# Minibinder variants against DNA packaging protein

The target is DNA packaging protein.

Target sequence: MSLEEIKLWLRIDYSFEDDLIEGLIQSAKSELLLSGVPDYDKDDLEYPLFCTAIKYIIARDYESRGYSNDQSRSKVFNEKGLQKMILKLKKW

Starting binder sequence: NDPDDVVLYDAIIEAIPDMDQYSDEMRQLMLEHARYKKAGDDKKADKVIDKIFAKAKDDEKIMRFLIDLFLP

A model of the two together, with the target as the first chain:
């Protein structure tokens, strides 16, 4: 999961928020790890859904901190939906 | 109809095109299942599940992932 992939998904084409977005990537991985989701890699079957979970967390945090006010770019993300994704990704 | 299930299956639908480990046929079955689950049609979703597991039964790695994804 790269900074450029996240920027494309958020529809960001400028660079002055790059450090912020990289911080959000690390924060999302830490939240998932603390929830029992391993840091999957490209060879893992779980990787595509893991990347989607990261993207949804970043979008949630990016919007909640007031970094974006463009409603057409926002995807409203239900916290319970995130928890269901975590249950599917979690190692037991 | 559970709105939380809609969010989950929307995320699954978004992730499926990146699942390069699966054949086109398998990805289409997974999409079909997620669409039925999103619509709340559990009977049709269960029929698609049977097709998915029949196609995957000889691959334990894929079977484990499918069990985790589609079953509690």
């Amino acid at each position: 999961m790269s900074l450029e992939e996240i920027k494309l998904w958020l529809r960001i084409d400028y660079s002055f928020e790059d450090d912020l977005i990289e911080g959000l990537i690390q924060s999302a991985k830490s939240e998932l790890l603390l929830s029992g989701v391993p840091d999957y890699d490209k060879d893992d079957l779980e990787y595509p859904l893991f990347c989607t979970a990261i993207k949804y967390i970043i979008a949630r945090d990016y919007e909640s901190r007031g970094y974006s006010n463009d409603q057409s770019r926002s995807k409203v993300f239900n916290e319970k939906g995130l928890q269901k994704m975590i249950l599917k990704l979690k190692k037991w | 109809n559970d709105p939380d299930d809609v969010v989950l299956y929307d995320a699954i639908i978004e992730a499926i095109p990146d699942m390069d480990q699966y054949s086109d046929e398998m990805r289409q079955l997974m999409l079909e299942h997620a669409r039925y689950k999103k619509a709340g049609d559990d009977k049709k979703a269960d029929k698609v599940i049977d097709k998915i597991f029949a196609k995957a039964k000889d691959d334990e790695k894929i079977m484990r992932f499918l069990i985790d994804l589609f079953l509690p």

Nothing here is measured: every structure and every outcome is a computed prediction.

## D4S and D68N

Our model estimates that D4S with D68N greatly boosts binding over the starting design, which serves as the first reference. On binder helix 1, D4 hydrogen bonds to target N78 and rests against target K80 and K84. The smaller serine stays against both lysines and bonds to K84 instead of N78. On helix 4, binder D68 only grazes target K88, whereas N68 bonds to it through its own backbone. Binder A11 and E14 also settle against target T52, and A11 leaves target Y56.

The new bonds plausibly anchor both helices to the target's lysines, though neither edit can take the credit alone. Both carry forward into the new reference.

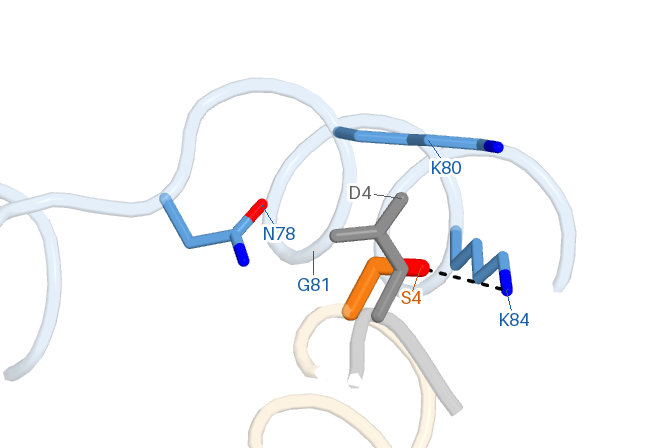
D4S beside target N78, K80, G81 and K84, with the old side chain in gray, the new one in orange and target residues in blue. In every panel, a dashed line is a polar contact in that particular model; a bond that most other predictions lack is treated as absent in the text.

## D2P and D20P

With D2P and D20P, predicted binding deteriorates sharply versus the reference. Both positions lie in binder loops: D2 forms a salt bridge with target K84, while D20 has no consistent partner on the target. The model cannot place this candidate reliably, so there are no new contacts to read. Proline restricts the backbone and removes its amide hydrogen, which may distort either loop. Neither edit is kept.

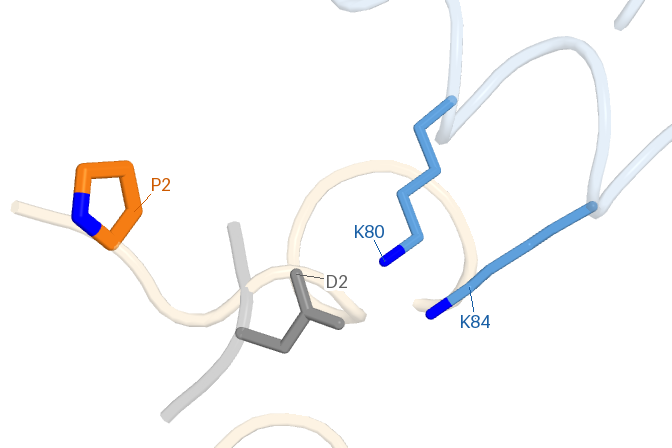
D2P near target K80 and K84, with the candidate laid onto the reference pose.

## Q21W and I62K

The next candidate carries Q21W and I62K, and it is predicted to be a tighter binder than the reference. Binder loop residue Q21 lies against target L45, and the broad tryptophan ring covers both L45 and P48. Position 62, on binder helix 4, only brushes target L45 as either isoleucine or lysine. Elsewhere, binder N68 adds a hydrogen bond to the backbone of target K88, and binder V7 loses touch with target N78.

The gain could come from the wider nonpolar contact, the added bond or the new charge at a peripheral site. Both edits join the reference.

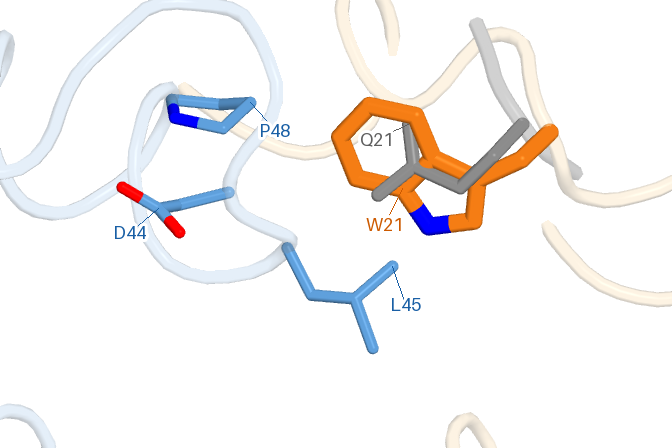
Q21W with target D44, L45 and P48.

## I49L

For I49L, predicted affinity is up on the reference. The residue sits on binder helix 3 and makes no lasting contact with the target in either form. The one change at the interface is that binder V7 regains target N78. Leucine branches farther from the backbone than isoleucine and generally suits helices better, so the benefit may come through the binder's own fold. I49L carries forward.

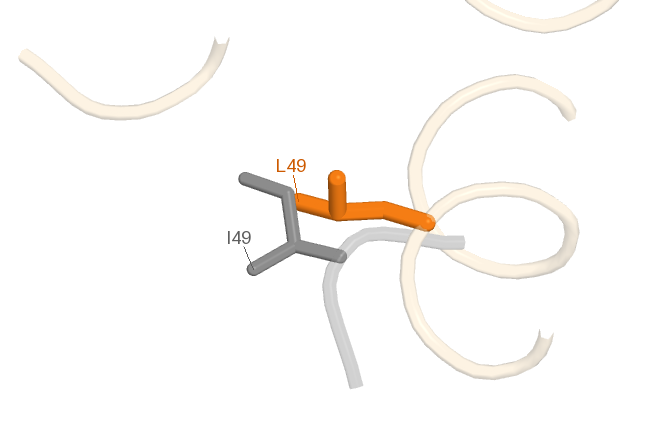
I49L, with no target residue close enough to be drawn.

## L69Y and F70L

According to the prediction, the candidate with L69Y and F70L binds the target worse than the reference. On binder helix 4, the backbone of L69 hydrogen bonds to target K88. Tyrosine loses that bond and leans on target L49, while leucine at binder position 70 gives up a faint contact with target K88. Binder F65 leaves target E46, and binder A11 swaps its packing against target T52 for a backbone hydrogen bond. The pair may unseat the end of helix 4, and it is dropped.

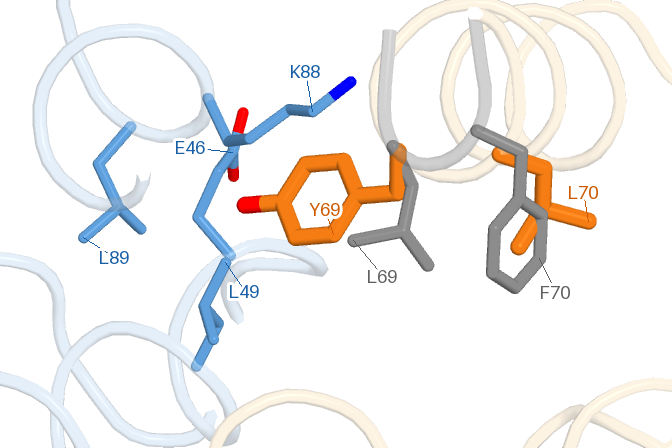
L69Y and F70L with target E46, L49, K88 and L89.

## S4Q

Our model estimates that S4Q diminishes binding relative to the reference. Glutamine on binder helix 1 still lies against target K80 and K84, but it lacks serine's hydrogen bond to K84. Binder A11 also parts from target T52. This single edit isolates a preference for serine over glutamine, probably because the short side chain holds its polar group at the right distance from the lysine. The reference keeps S4.

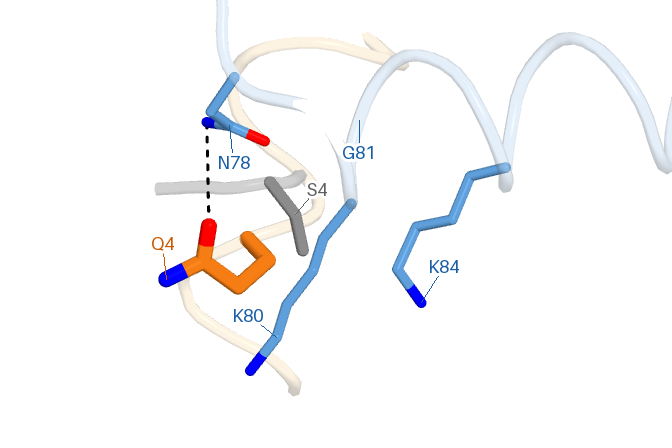
S4Q with target N78, K80, G81 and K84.

## W21M and K61I

With W21M and K61I, modelled binding falls far below that of the reference. Binder W21, in a loop, and K61, on helix 4, both touch target L45, and W21 also reaches target P48. No dependable bound arrangement emerges for the candidate, so contacts cannot explain the loss. Both replacements are nonpolar, which suggests that hydrophobic character alone is not enough around target L45. The reference stands.

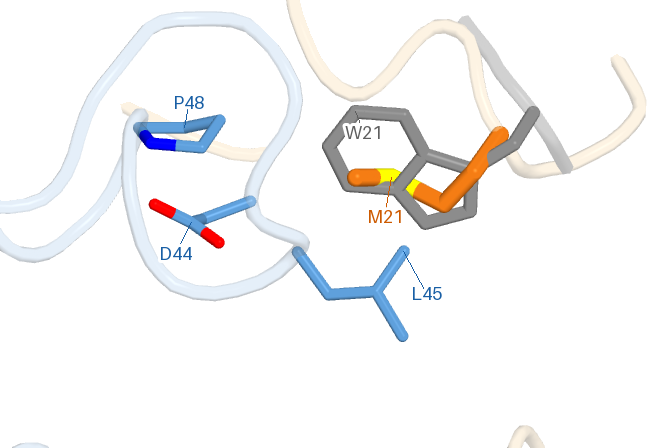
W21M near target D44, L45 and P48, with the candidate overlaid on the reference pose.

## D5N and F65S

Here the edits are D5N and F65S, and the result is a predicted binder far looser than the reference. Binder D5, on helix 1, forms a salt bridge with target K84, and binder F65, on helix 4, lies across target L45 and E46. The candidate's placement is too uncertain to interpret. Asparagine removes the charge and serine removes the aromatic ring, so either or both could undermine the interface. Neither is kept.

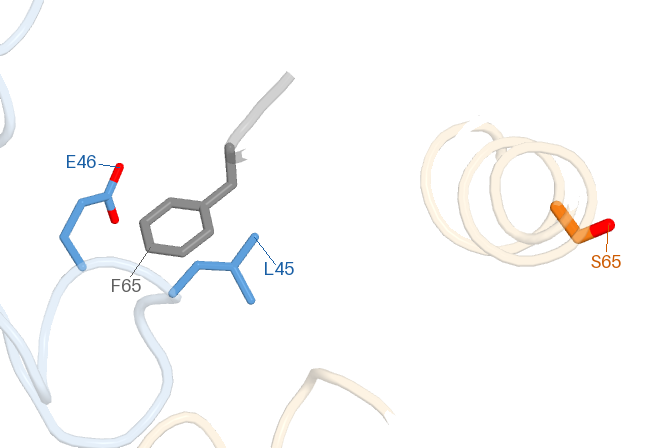
F65S near target L45 and E46, with the candidate laid onto the reference pose.

## S4D and L8I

For S4D with L8I, computed affinity is far down on the reference. Both sit on binder helix 1. Aspartate returns to bonding with target N78 at the expense of serine's bond to target K84. Binder L8 spans target K84, M85 and K88, but isoleucine no longer reaches K88. Binder N68 gains packing against that lysine, while binder A11 and E14 both lose target T52. Helix 1 appears less well seated along its length, and the edits are set aside.

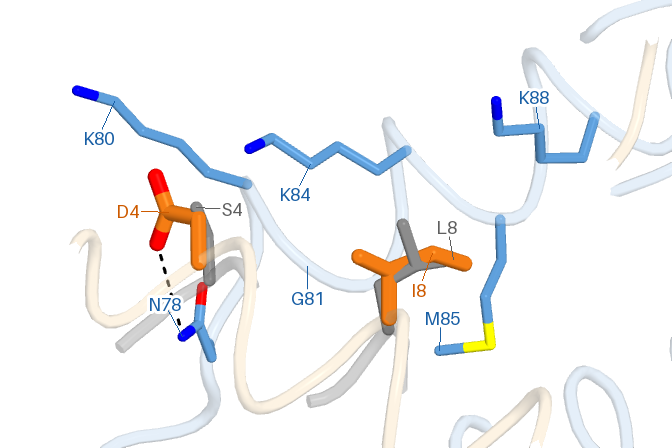
S4D and L8I with target N78, K80, G81, K84, M85 and K88.

## V7E and M19F

According to the prediction, the candidate with V7E and M19F binds much worse than the reference. On binder helix 1, V7 nestles against target Y56, N78 and G81. Glutamate leaves Y56 and G81, lies against target F77 and N78, and hydrogen bonds to the N78 backbone. Binder loop position 19 touches target P48 as either methionine or phenylalanine. A charge in valine's snug site may cost more than the new bond returns, although M19F could also contribute. The reference is unchanged.

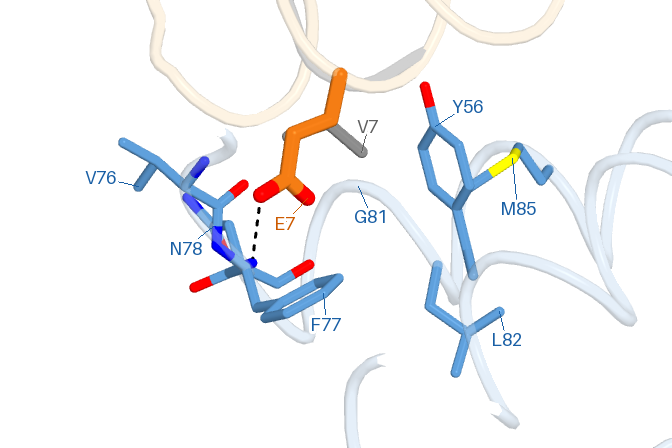
V7E among target residues including Y56, F77, N78 and G81.

## L8M and K61R

Our model estimates that L8M with K61R greatly diminishes binding relative to the reference. The binder shifts on the target. Its helix 1 residue 8 leaves target K84, M85 and K88 and only skims target T52, while its helix 4 residue 61 moves from target L45 to target Y14 and F16. Both edits preserve chemical class, so side chain shape probably matters at one or both sites. Neither carries forward.

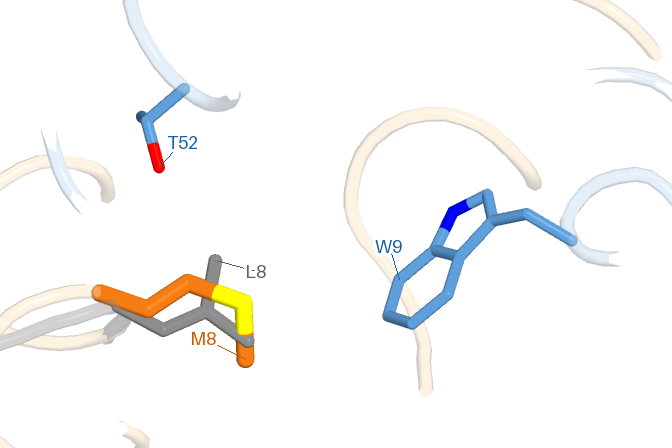
L8M near target W9 and T52, with the reference binder laid onto the candidate's pose.

## E14Q and L69Q

With E14Q and L69Q, expected binding deteriorates steeply versus the reference. Binder E14, on helix 1, rests on target T52 and forms a salt bridge with target K55. Binder L69, on helix 4, bonds through its backbone to target K88. The model finds no trustworthy pose for the candidate. Glutamine cannot supply the charge at position 14, and at 69 it may remove nonpolar support that positions the backbone. Both edits are dropped.

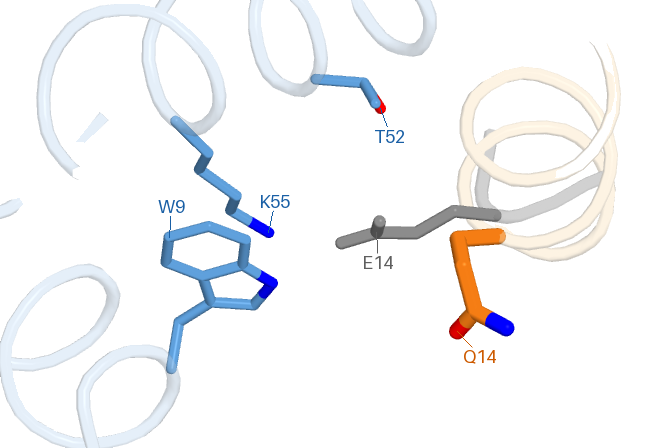
E14Q near target W9, T52 and K55, with the candidate overlaid on the reference pose.

## D18E and L69E

This candidate combines D18E and L69E, and it is modelled as a much looser binder than the reference. Binder D18, on helix 1, touches target P48, and the backbone of binder L69 holds target K88. How the candidate docks is unresolved. D18E only lengthens an acidic side chain, whereas L69E replaces a nonpolar one with a charge. That makes L69E the likelier cause, but the pair does not isolate it. The reference stays.

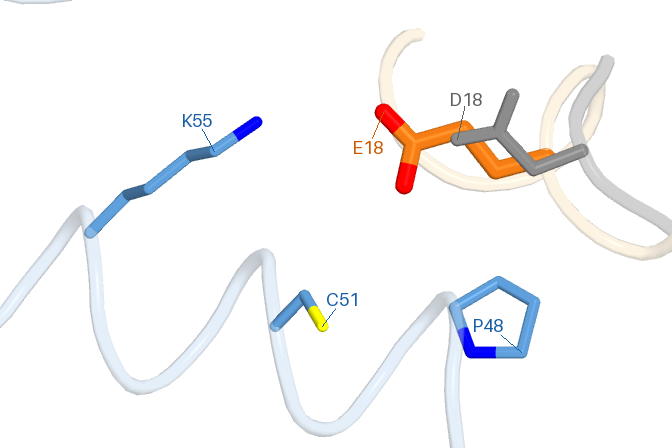
D18E near target P48, C51 and K55, with the candidate laid onto the reference pose.

## D18H and L71F

For D18H with L71F, predicted affinity is down on the reference. Histidine on binder helix 1 touches target P48 just as aspartate does. Binder loop position 71 keeps its backbone hydrogen bond to target K88. The edits remove a negative charge and add two rings, but the contacts are the same and do not explain the decline. Neither edit is kept.

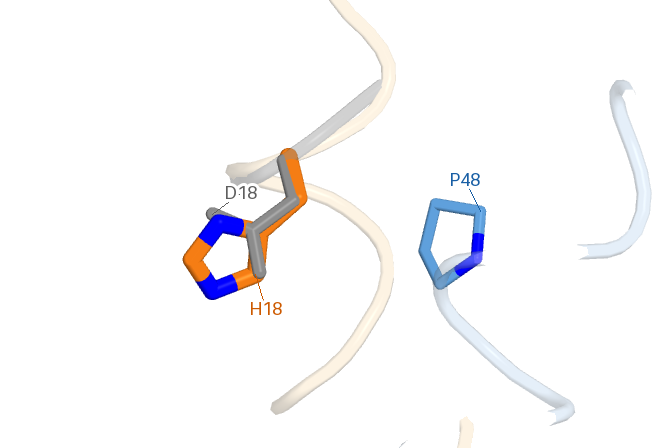
D18H beside target P48.

## A15F and W21V

According to the prediction, the candidate with A15F and W21V binds far worse than the reference. On binder helix 1, phenylalanine meets the same target residues as alanine, P48 and L49. In the binder loop, valine loses target P48 and scarcely reaches target L45. Binder A11 leaves target M85, and binder E14 loses both target T52 and its salt bridge with target K55.

The bulky ring may prop helix 1 away from the surface, though the shorter loop residue could share the blame. The reference stands.

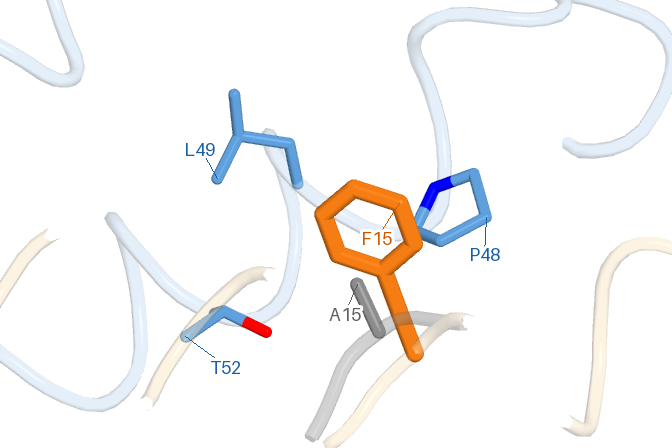
A15F with target P48, L49 and T52.

## K61V and K62F

Our model estimates that K61V with K62F weakens binding greatly compared with the reference. On binder helix 4, K61 lies against target L45, which binder K62 only grazes. The candidate has no reliable placement. Lysine offers a long, flexible stem with a soluble tip, and exchanging two neighbouring lysines for hydrophobic residues may disturb the helix or its fit. Both lysines stay.

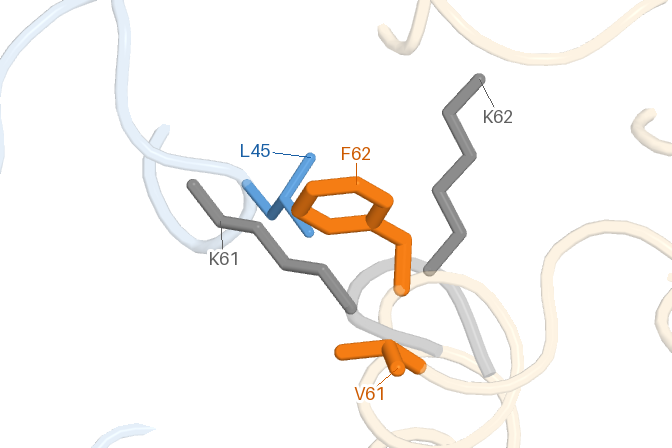
K61V and K62F near target L45, with the candidate overlaid on the reference pose.

## D2S and W21Q

With D2S and W21Q, predicted binding improves over the reference. In the binder's opening loop, serine gives up the salt bridge with target K84 and hardly touches it. At binder loop position 21, glutamine loses target P48, keeps target L45 and hydrogen bonds to the backbone of target D43. Binder Y22 now also meets target L45, while binder A11 loses target T52.

Neither the tryptophan nor the position 2 salt bridge appears essential. The loop's new contacts may outweigh them, although the two edits are not separated. Both carry forward.

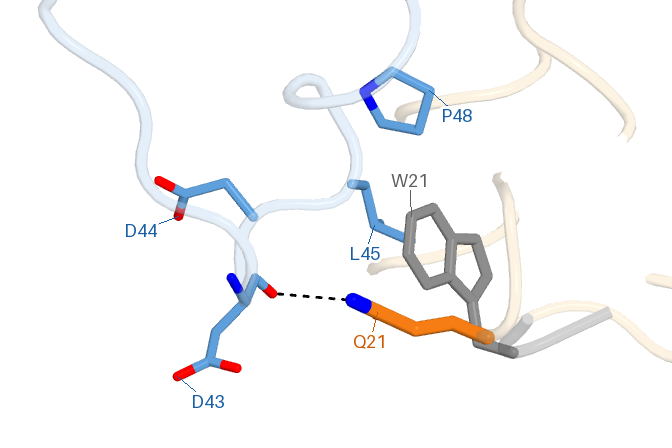
W21Q with target D43, D44, L45 and P48.

## The design with D2S, D4S, I49L, I62K and D68N

This last reference ranks best overall. It is predicted to bind far better than the start, and its interface is modelled with confidence. Binder position 21 is glutamine, as in the starting design.

Final binder sequence: NSPSDVVLYDAIIEAIPDMDQYSDEMRQLMLEHARYKKAGDDKKADKVLDKIFAKAKDDEKKMRFLINLFLP

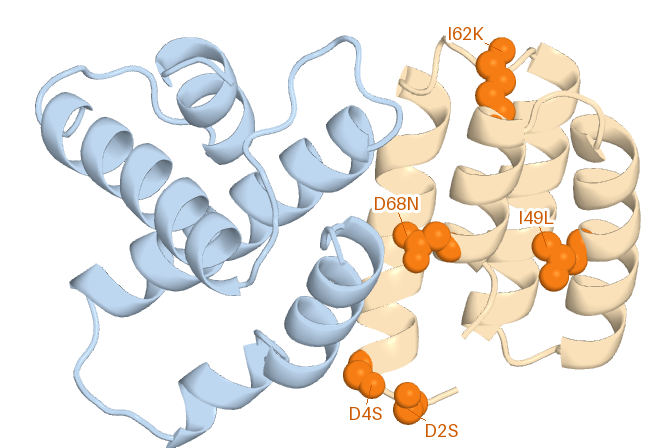
The whole final complex, with the target in pale blue, the binder in pale orange and side chains that differ from the start as orange spheres.

## What the target wants from a binder

The predictions favor a closely seated binder helix 1. It has a serine at position 4 and an acid at 5 for target K84, a compact nonpolar residue at 7 for target Y56 and G81, and a leucine at 8 across target K84, M85 and K88. Alanines at binder positions 11 and 15 appear to allow a close approach, and a glutamate at 14 pairs with target K55.

Around target L45, the favored binder supplies Q21, Y22, K61 and the aromatic F65, while binder D18 and M19 cover target P48. Binder N68, L69 and L71 hold target K88 through hydrogen bonds involving the backbone. Away from the interface, leucine is favored over isoleucine at binder position 49.

The predictions disfavor glutamine at binder position 4. They also disfavor candidates with prolines at 2 and 20, a charge at 7, a reshaped side chain at 8, bulk at 15, neutral amides at 5 or 14, or replacements for K61, F65 or L69. Those warnings come from paired edits, so each is less certain for any single position.